A glycine sits at the very tip of our target, ending the Gly-Gly tail of ThiS, a thiamine biosynthesis protein from Mycobacteriales. With no side chain, it offers a binder only backbone to hold.

Here is the target: MNLTVNDQPVSTDTTTLAGLLEETLGSLPDAGVAVAVDGDVVPRSHWERELTEGLTIDILTAVQGG

And here is our starting binder, an antibody Fv: VH: EVQLVQSGAEVKKPGSSVKVSCKASGGNFSFYRLSWVRQAPGQGLEWMGVIAPVLDAINYAQKFQGRVTITADESTSTAYMELSSLRSEDTAVYYCARVSDIGYPFSSWGQGTLVTVSS VL: NFMLTQPHSVSESPGKTVTISCTRSSGSIGSNYVQWYQQRPGSAPTTVIYENNKRPSGVPDRFSGSIDSSSNSASLTISGLKTEDEADYYCQSLDSSTGSAVFGGGTKLTVL

The two are predicted to dock like this:
Amino acid sequence: MNLTVNDQPVSTDTTTLAGLLEETLGSLPDAGVAVAVDGDVVPRSHWERELTEGLTIDILTAVQGG
Amino acid sequence: EVQLVQSGAEVKKPGSSVKVSCKASGGNFSFYRLSWVRQAPGQGLEWMGVIAPVLDAINYAQKFQGRVTITADESTSTAYMELSSLRSEDTAVYYCARVSDIGYPFSSWGQGTLVTVSS
Amino acid sequence: NFMLTQPHSVSESPGKTVTISCTRSSGSIGSNYVQWYQQRPGSAPTTVIYENNKRPSGVPDRFSGSIDSSSNSASLTISGLKTEDEADYYCQSLDSSTGSAVFGGGTKLTVL
Repeated sequence: MNLTVNDQPVSTDTTTLAGLLEETLGSLPDAGVAVAVDGDVVPRSHWERELTEGLTIDILTAVQGG
Repeated sequence: EVQLVQSGAEVKKPGSSVKVSCKASGGNFSFYRLSWVRQAPGQGLEWMGVIAPVLDAINYAQKFQGRVTITADESTSTAYMELSSLRSEDTAVYYCARVSDIGYPFSSWGQGTLVTVSS
Repeated sequence: NFMLTQPHSVSESPGKTVTISCTRSSGSIGSNYVQWYQQRPGSAPTTVIYENNKRPSGVPDRFSGSIDSSSNSASLTISGLKTEDEADYYCQSLDSSTGSAVFGGGTKLTVL
């Protein structure tokens, strides 16, 4: 499945948003994460949603300077 | 493709303030994490602070606490850094830079804004 | 809070290899990933190494990075030096306790 994640092309075998987040972040954090799908913020209660080809995903974790 | 375009060079007197803008394009600005980094002439890079608009979160370097204010306007996709009580040692090029968790941090930099503080 | 210390300058001849050190003053160098940036005069920095030893697309493989727990340092190694490698180089890591980006003082590389 081919997606755009934080403005970069990503190829993944994951099928849910939660799976993608765990693959990307190494674990699912309890707090300090924001996610959007095609520009719409997705709350944690909806992270089990299915991924489809070509989605644009934005992921932001805890505020750190770099 | 993310691009960051900063406001133009400024000349300021000691004791005044400066506000530098950083306009983003090519991504979802609310999900940006933007740092401000300055560089005095002939000197190294110095981190000033970071803003994450969607989290409504800001973190300042301790050295600048009380003098720096970082803000963002999501309607114009623009971040701002204001530095008050300017001194001659605040003469520097000021950069905004996007910090990403995916790929590599400091992946996009603005062109820099020269702020000159002279009496 | 910690500091990253780099040599002020290094020089070497074209075709040779140079190593630039980045020593962490407190806590382990391995606690947070180390990045390296190249900066030419009048330009913003660009990333040459991230996550200790990874290269962005387009960065030649003669640039490599490593960390060493025994000396509590990171290193940028540039083999097969070219005149276009003449630049300032900065290491950087995150201070997790404050959320601050910490930059090394920078190293001026001269290619003679």

Numbering runs sequentially along each chain, and I call the antibody's residues heavy or light. Every structure and binding effect here is computed, and none is measured.

At the outset, both chains surround the target's tail, Gly65 and Gly66. The heavy loops cover target strands around Ala34 and Leu60, and heavy Arg98 pairs with target Asp7. Each mutant is made from the best design so far, the parent.

We begin with heavy Arg33→Asp and Val54→Lys. Judged against the parent, they diminish predicted binding. Both original residues rest on target Leu60, and the arginine also hydrogen-bonds to Thr61. The mutant has no reliable pose to inspect, but reversing one charge and adding another beside a hydrophobic patch could each be costly. We keep the parent.

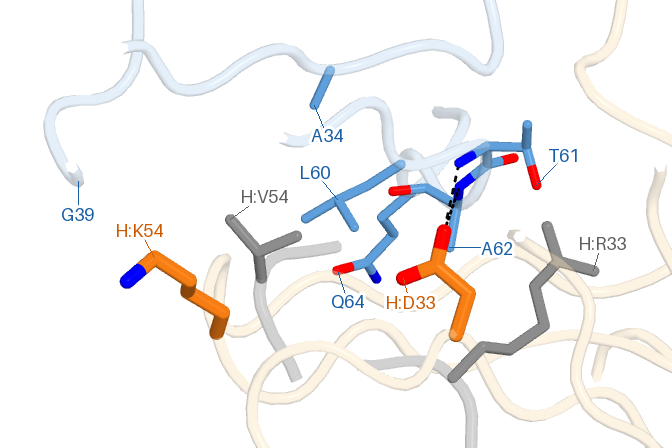
Heavy Arg33→Asp and Val54→Lys, with old side chains gray, new ones orange, and target residues including Ala34, Leu60 and Thr61 blue. Each close-up shows one of several predicted models, with close polar atoms joined by dashes; the description keeps to bonds found in a majority of the models.

The binder bearing heavy Leu55→Phe, heavy Asp101→Gln and light Pro56→Ala is predicted to stick better than the parent. The leucine reached only target Leu60, whereas the phenylalanine spreads over Gly32 to Ala34 and Leu60 to Ala62. The glutamine keeps a hydrogen bond to target Thr61, though not the aspartate's bond to its backbone, and light 56 makes no lasting contact. The ring, lying across mostly small residues, is the likeliest contributor, although this mutant cannot isolate it. All three mutations carry forward.

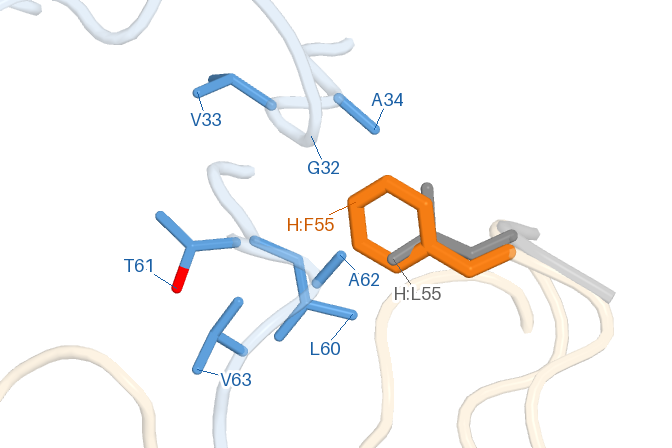
Heavy Leu55→Phe beside target Gly32 to Ala34 and Leu60 to Val63.

Now heavy Phe55→Leu with light Gly99→Ile: predicted binding deteriorates sharply, and no dependable pose emerges. We give up the ring's broad footprint and put a branched side chain where glycine skimmed the target's tail. Since the starting design docked with that leucine, I suspect crowding by the isoleucine adds to the loss.

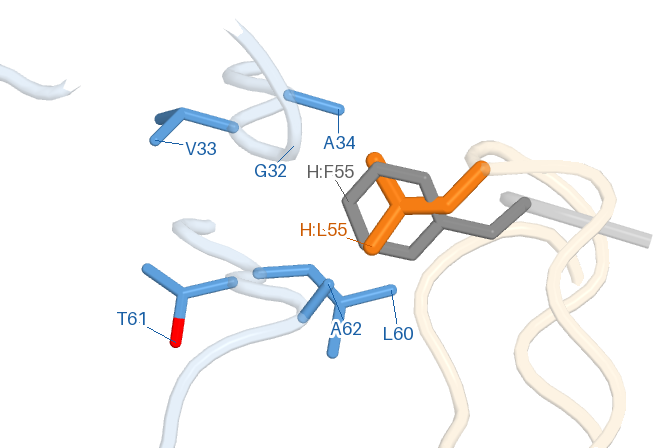
Heavy Phe55→Leu with target Gly32 to Ala34 and Leu60 to Ala62.

Where heavy Tyr32→Phe is made, computed affinity climbs. Only a hydroxyl is removed, and either ring merely grazes target Leu60, so the contacts do not explain the gain. This becomes the parent.

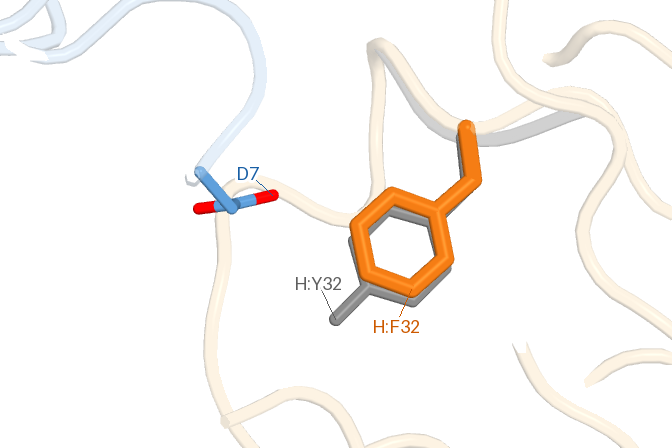
Heavy Tyr32→Phe, shown with target Asp7.

With heavy Gly27→Arg and light Ala101→Arg, modelled affinity seems lower than the parent's. Heavy 27 goes from brushing target Asp7 to brushing Gly39 and Thr56. Light 101 trades its packing against target Gly66 for a hydrogen bond to Gln64. Perhaps a long, charged side chain fits poorly beside the tail, but either mutation could be responsible, and neither is kept.

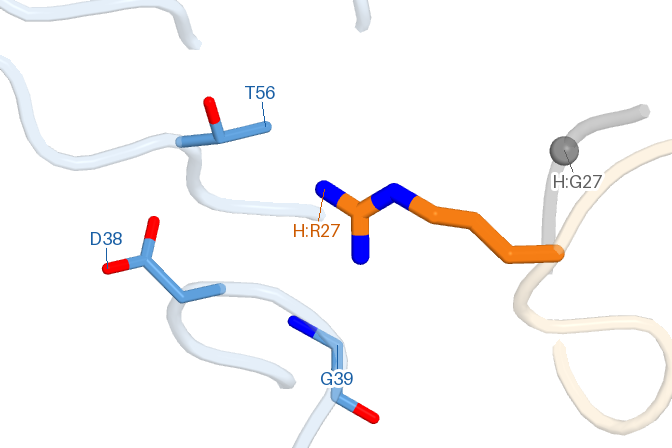
Heavy Gly27→Arg near target Asp38, Gly39 and Thr56, with the old binder laid onto the new pose.

The binder bearing heavy Asn28→Leu and Arg33→Tyr is expected to stick less well than the parent. Leucine cannot make the asparagine's hydrogen bond to target Asp58. Tyrosine keeps the arginine's contacts with target Leu60 and the Thr61 backbone but lets go of Gln64. The binder also shifts, breaking the salt bridge from heavy Arg98 to target Asp7, so lost polar anchors are a plausible cause.

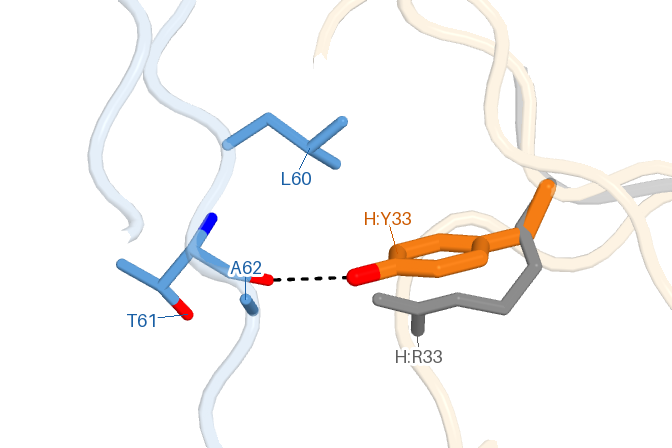
Heavy Arg33→Tyr by target Leu60, Thr61 and Ala62, with the old binder laid onto the new pose.

Applied to the parent, heavy Gln101→Phe is about neutral for predicted binding. The hydrogen bond to target Thr61 goes, and the ring settles against Leu25, Ile59 and Leu60. Hydrophobic packing apparently repays the lost bond with little to spare. The glutamine stays.

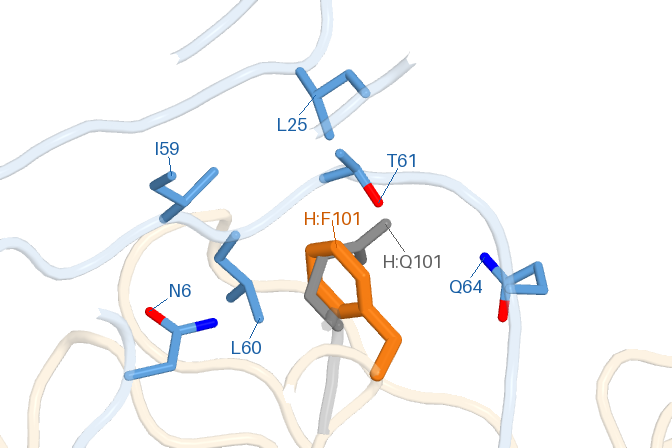
Heavy Gln101→Phe among target Leu25, Ile59, Leu60 and Thr61.

Judged against the parent, heavy Phe31→Pro, heavy Phe55→Lys and light Leu94→Tyr greatly diminish predicted binding. In the parent, heavy Phe31 covers target Ala34 to Ala36, Val41 and Asp58, heavy Phe55 covers the adjoining patch, and light Leu94 lies along the tail. The mutant cannot be placed with confidence. Removing both rings probably strips away much of the hydrophobic contact.

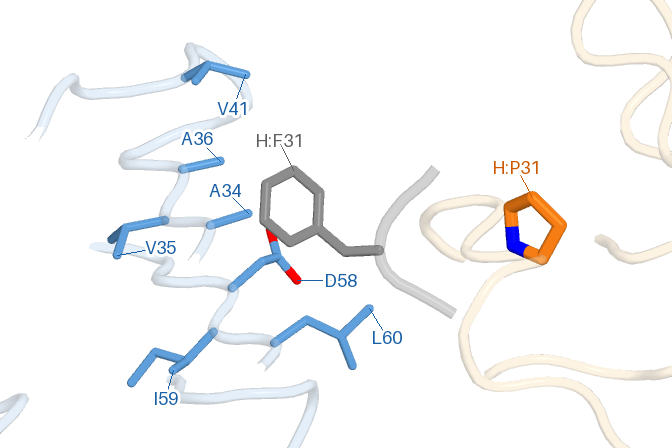
Heavy Phe31→Pro near target Ala34 to Ala36, Val41 and Asp58, with the mutant laid onto the parent's pose.

The binder bearing heavy Arg98→Gln and light Gly99→Tyr is predicted to stick far worse, and its pose is uncertain. Neutral glutamine cannot replace the salt bridge to target Asp7. In this parent, light Gly99 bonds backbone to backbone with target Gly66, a close approach that tyrosine might obstruct. We cannot separate the two effects.

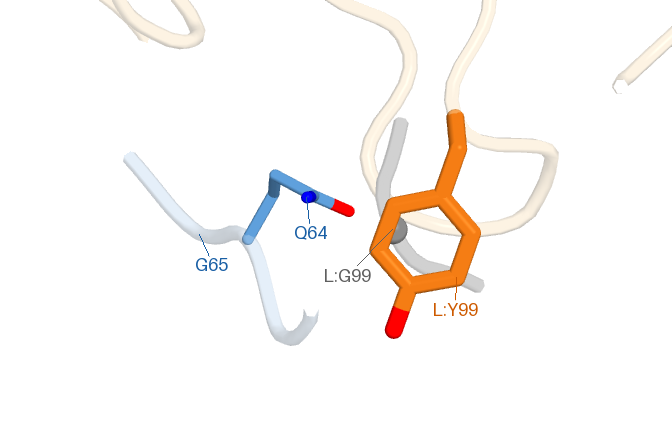
Light Gly99→Tyr beside target Gln64 and Gly65.

Next, heavy Ser30→Leu with light Ala56→Pro: computed binding improves over the parent. The serine had no lasting contact, and the leucine just reaches target Val41. Light 56 regains its original proline, still without engaging the target. A little extra hydrophobic cover may help, but that is a thin explanation. Both mutations carry forward.

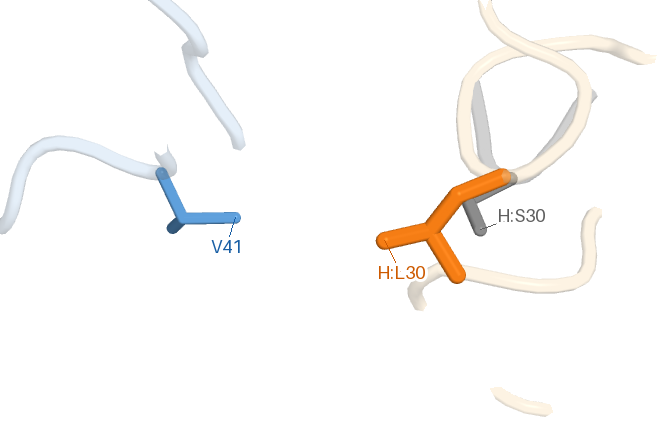
Heavy Ser30→Leu next to target Val41.

Where heavy Arg33→His, heavy Ser100→Phe and light Gly99→Ala are made, predicted affinity falls steeply. Histidine still meets target Leu60 but loses the arginine's hydrogen bonds to the Thr61 and Val63 backbone. The phenylalanine presses against target Asn6, Asp7, Asp58 and Leu60, where serine only skimmed Asn6, and light 99 remains a glancing contact. The binder shifts, and heavy Ser35 loses its bond to target Gly66. Notice that new packing need not make a better interface.

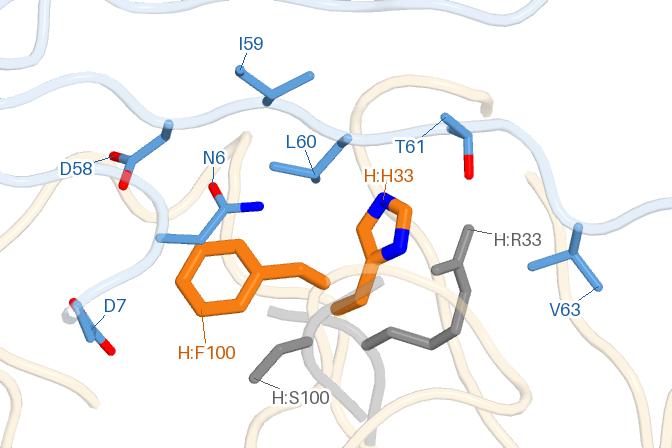
Heavy Arg33→His and Ser100→Phe with target Asn6, Asp7, Asp58, Leu60 and Thr61.

With heavy Gly27→Lys and light Leu94→Asp, modelled affinity appears much lower than the parent's. Heavy 27, which hardly reached target Asp7, now forms a salt bridge with Asp58. Light 94 swaps packing against target Gly65 for a hydrogen bond to the Gly66 backbone. Meanwhile, heavy Ser35 and Trp47 lose their own bonds to that glycine, so the new polar contacts may come at the price of unseating the tail.

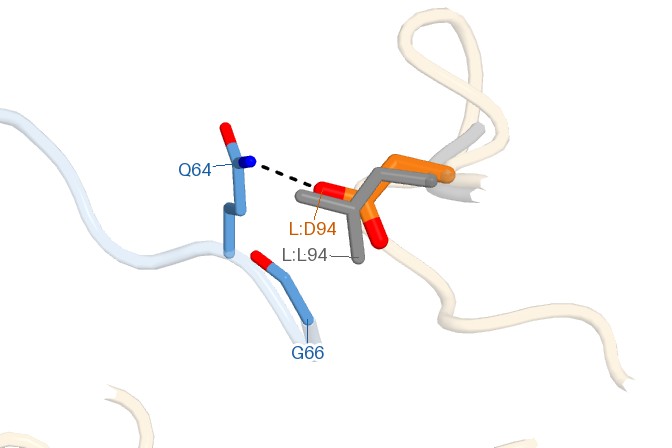
Light Leu94→Asp by target Gln64 and Gly66, with the old binder laid onto the new pose.

Applied to the parent, heavy Phe55→Ile strongly disfavors predicted binding. Here we see this position in isolation. Isoleucine retains target Leu60 and Ala62 but gives up Gly32, Val33, Ala34 and Thr61. Being hydrophobic is apparently not enough, and spanning both stretches of the target seems to take a broad, flat ring.

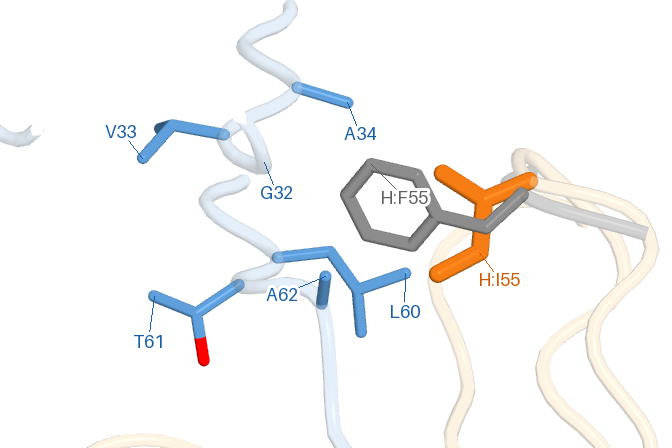
Heavy Phe55→Ile against target Gly32 to Ala34 and Leu60 to Ala62.

Judged against the parent, heavy Asp56→Gly leaves predicted binding essentially unchanged. Neither residue holds the target. Heavy Trp47 and Val50 lose contact with target Gly66 at no evident cost, which suggests that some tail contacts are dispensable. We keep the aspartate.

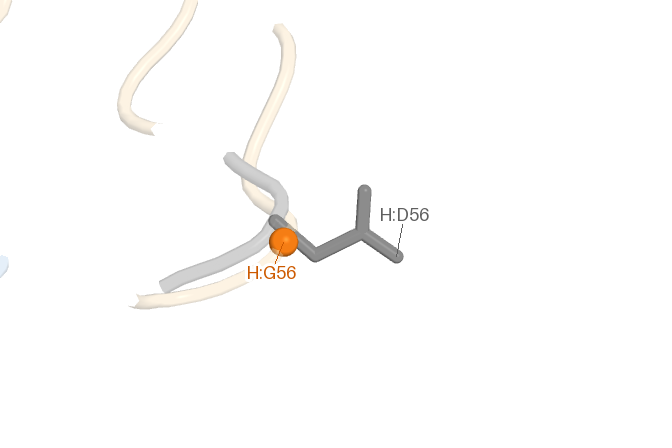
Heavy Asp56→Gly, with no target residue close enough to draw.

The binder bearing heavy Ser100→His and Tyr104→Phe is expected to stick better than the parent. Where serine grazed target Asn6, histidine hydrogen-bonds to its backbone and packs against both Asn6 and Gln8. The phenylalanine meets target Gln64, whereas the tyrosine had no steady partner. Either or both may supply the gain, which comes even though heavy Ser35 loses its bond to target Gly66. This becomes the parent.

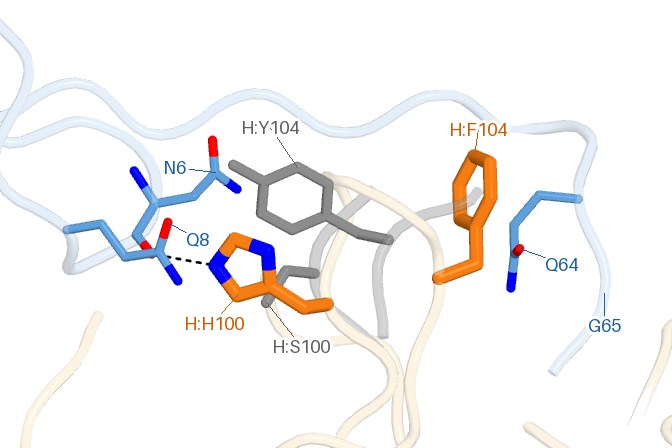
Heavy Ser100→His and Tyr104→Phe with target Asn6, Gln8, Gln64 and Gly65.

Now heavy Arg33→Trp: computed binding deteriorates badly. Tryptophan keeps target Leu60 and the bond to the Thr61 backbone, exchanging Gln64 for Ala62. But the binder moves, pulling heavy Val2, Asn28 and Val54 off target Asp7, Asp58 and Leu60, respectively. I infer that slender, flexible arginine fits here in a way that a rigid ring cannot.

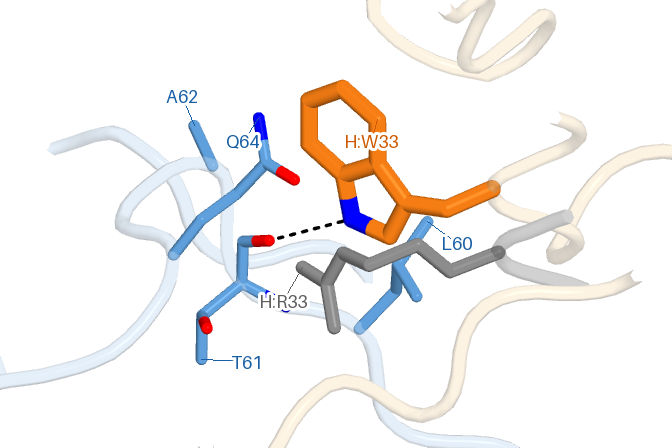
Heavy Arg33→Trp beside target Leu60, Thr61, Ala62 and Gln64.

Where heavy Phe55→Tyr and Arg98→Tyr are made, predicted affinity plunges, leaving no trustworthy pose. One mutation adds a hydroxyl to the ring lying over target Ala34 and Leu60, and the other removes the charge that pairs with target Asp7. Either could hurt, so we cannot say whether heavy 55 would tolerate tyrosine alone.

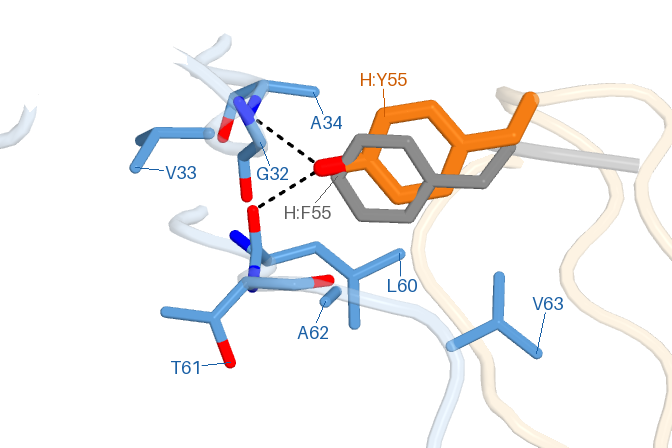
Heavy Phe55→Tyr with target Gly32 to Ala34 and Leu60 to Val63.

With heavy Arg98→Asn, heavy Gln101→Val and light Ala101→Leu, modelled affinity looks far lower than the parent's. The salt bridge to target Asp7 and the glutamine's bonds to target Thr61 vanish, and neither replacement finds a steady partner. Light 101 leaves target Gly66 and only brushes Gln64. The pose changes, and heavy His100 loses its bond to target Asn6, so the cost is probably spread over several anchors.

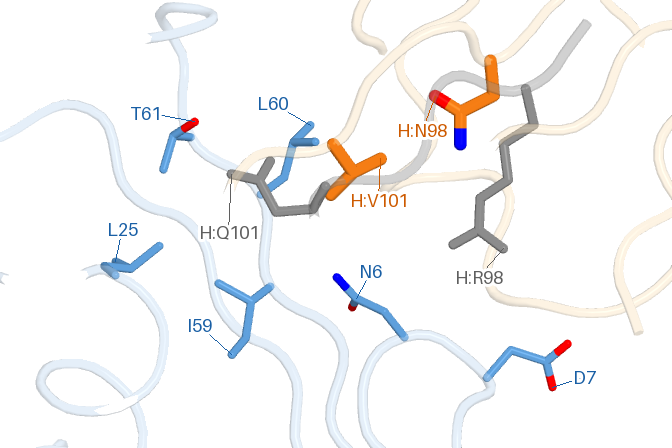
Heavy Gln101→Val and Arg98→Asn near target Asn6, Asp7, Leu60 and Thr61.

Our best design, then, carries heavy Ser30→Leu, Tyr32→Phe, Leu55→Phe, Ser100→His, Asp101→Gln and Tyr104→Phe, with the light chain as it began. It has a confidently modelled interface and is predicted to bind far better than the start.

Here is its sequence: VH: EVQLVQSGAEVKKPGSSVKVSCKASGGNFLFFRLSWVRQAPGQGLEWMGVIAPVFDAINYAQKFQGRVTITADESTSTAYMELSSLRSEDTAVYYCARVHQIGFPFSSWGQGTLVTVSS VL: NFMLTQPHSVSESPGKTVTISCTRSSGSIGSNYVQWYQQRPGSAPTTVIYENNKRPSGVPDRFSGSIDSSSNSASLTISGLKTEDEADYYCQSLDSSTGSAVFGGGTKLTVL

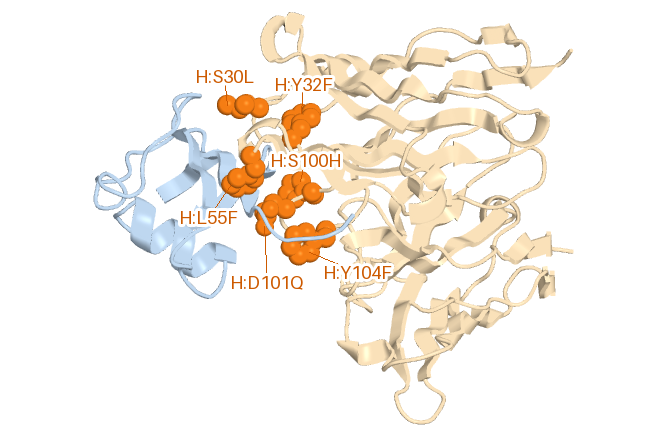
The whole final complex, with the target pale blue, the binder pale orange, and side chains that differ from the start as orange spheres.

So what does this target want? Most clearly, the predictions favor phenylalanine at heavy 55, across the target's Ala34 and Leu60 patch, and arginine at heavy 33, reaching the target's Thr61 backbone. Combined mutations also point, less directly, to a ring at heavy 31, a hydrogen-bond donor at heavy 28 for target Asp58, and arginine at heavy 98 for target Asp7. Heavy His100 and Phe104 are favored as a pair, while heavy 101 accepts either glutamine's hydrogen bonding or phenylalanine's packing. Heavy Phe32, and possibly Leu30, help for reasons the contacts leave unclear.

The predictions argue against rings at heavy 33 and aliphatic side chains at heavy 55. Around the target's glycine tail, they favor keeping light Leu94, Gly99 and Ala101, since every mutant that adds bulk or charge there fares worse, though always alongside other mutations.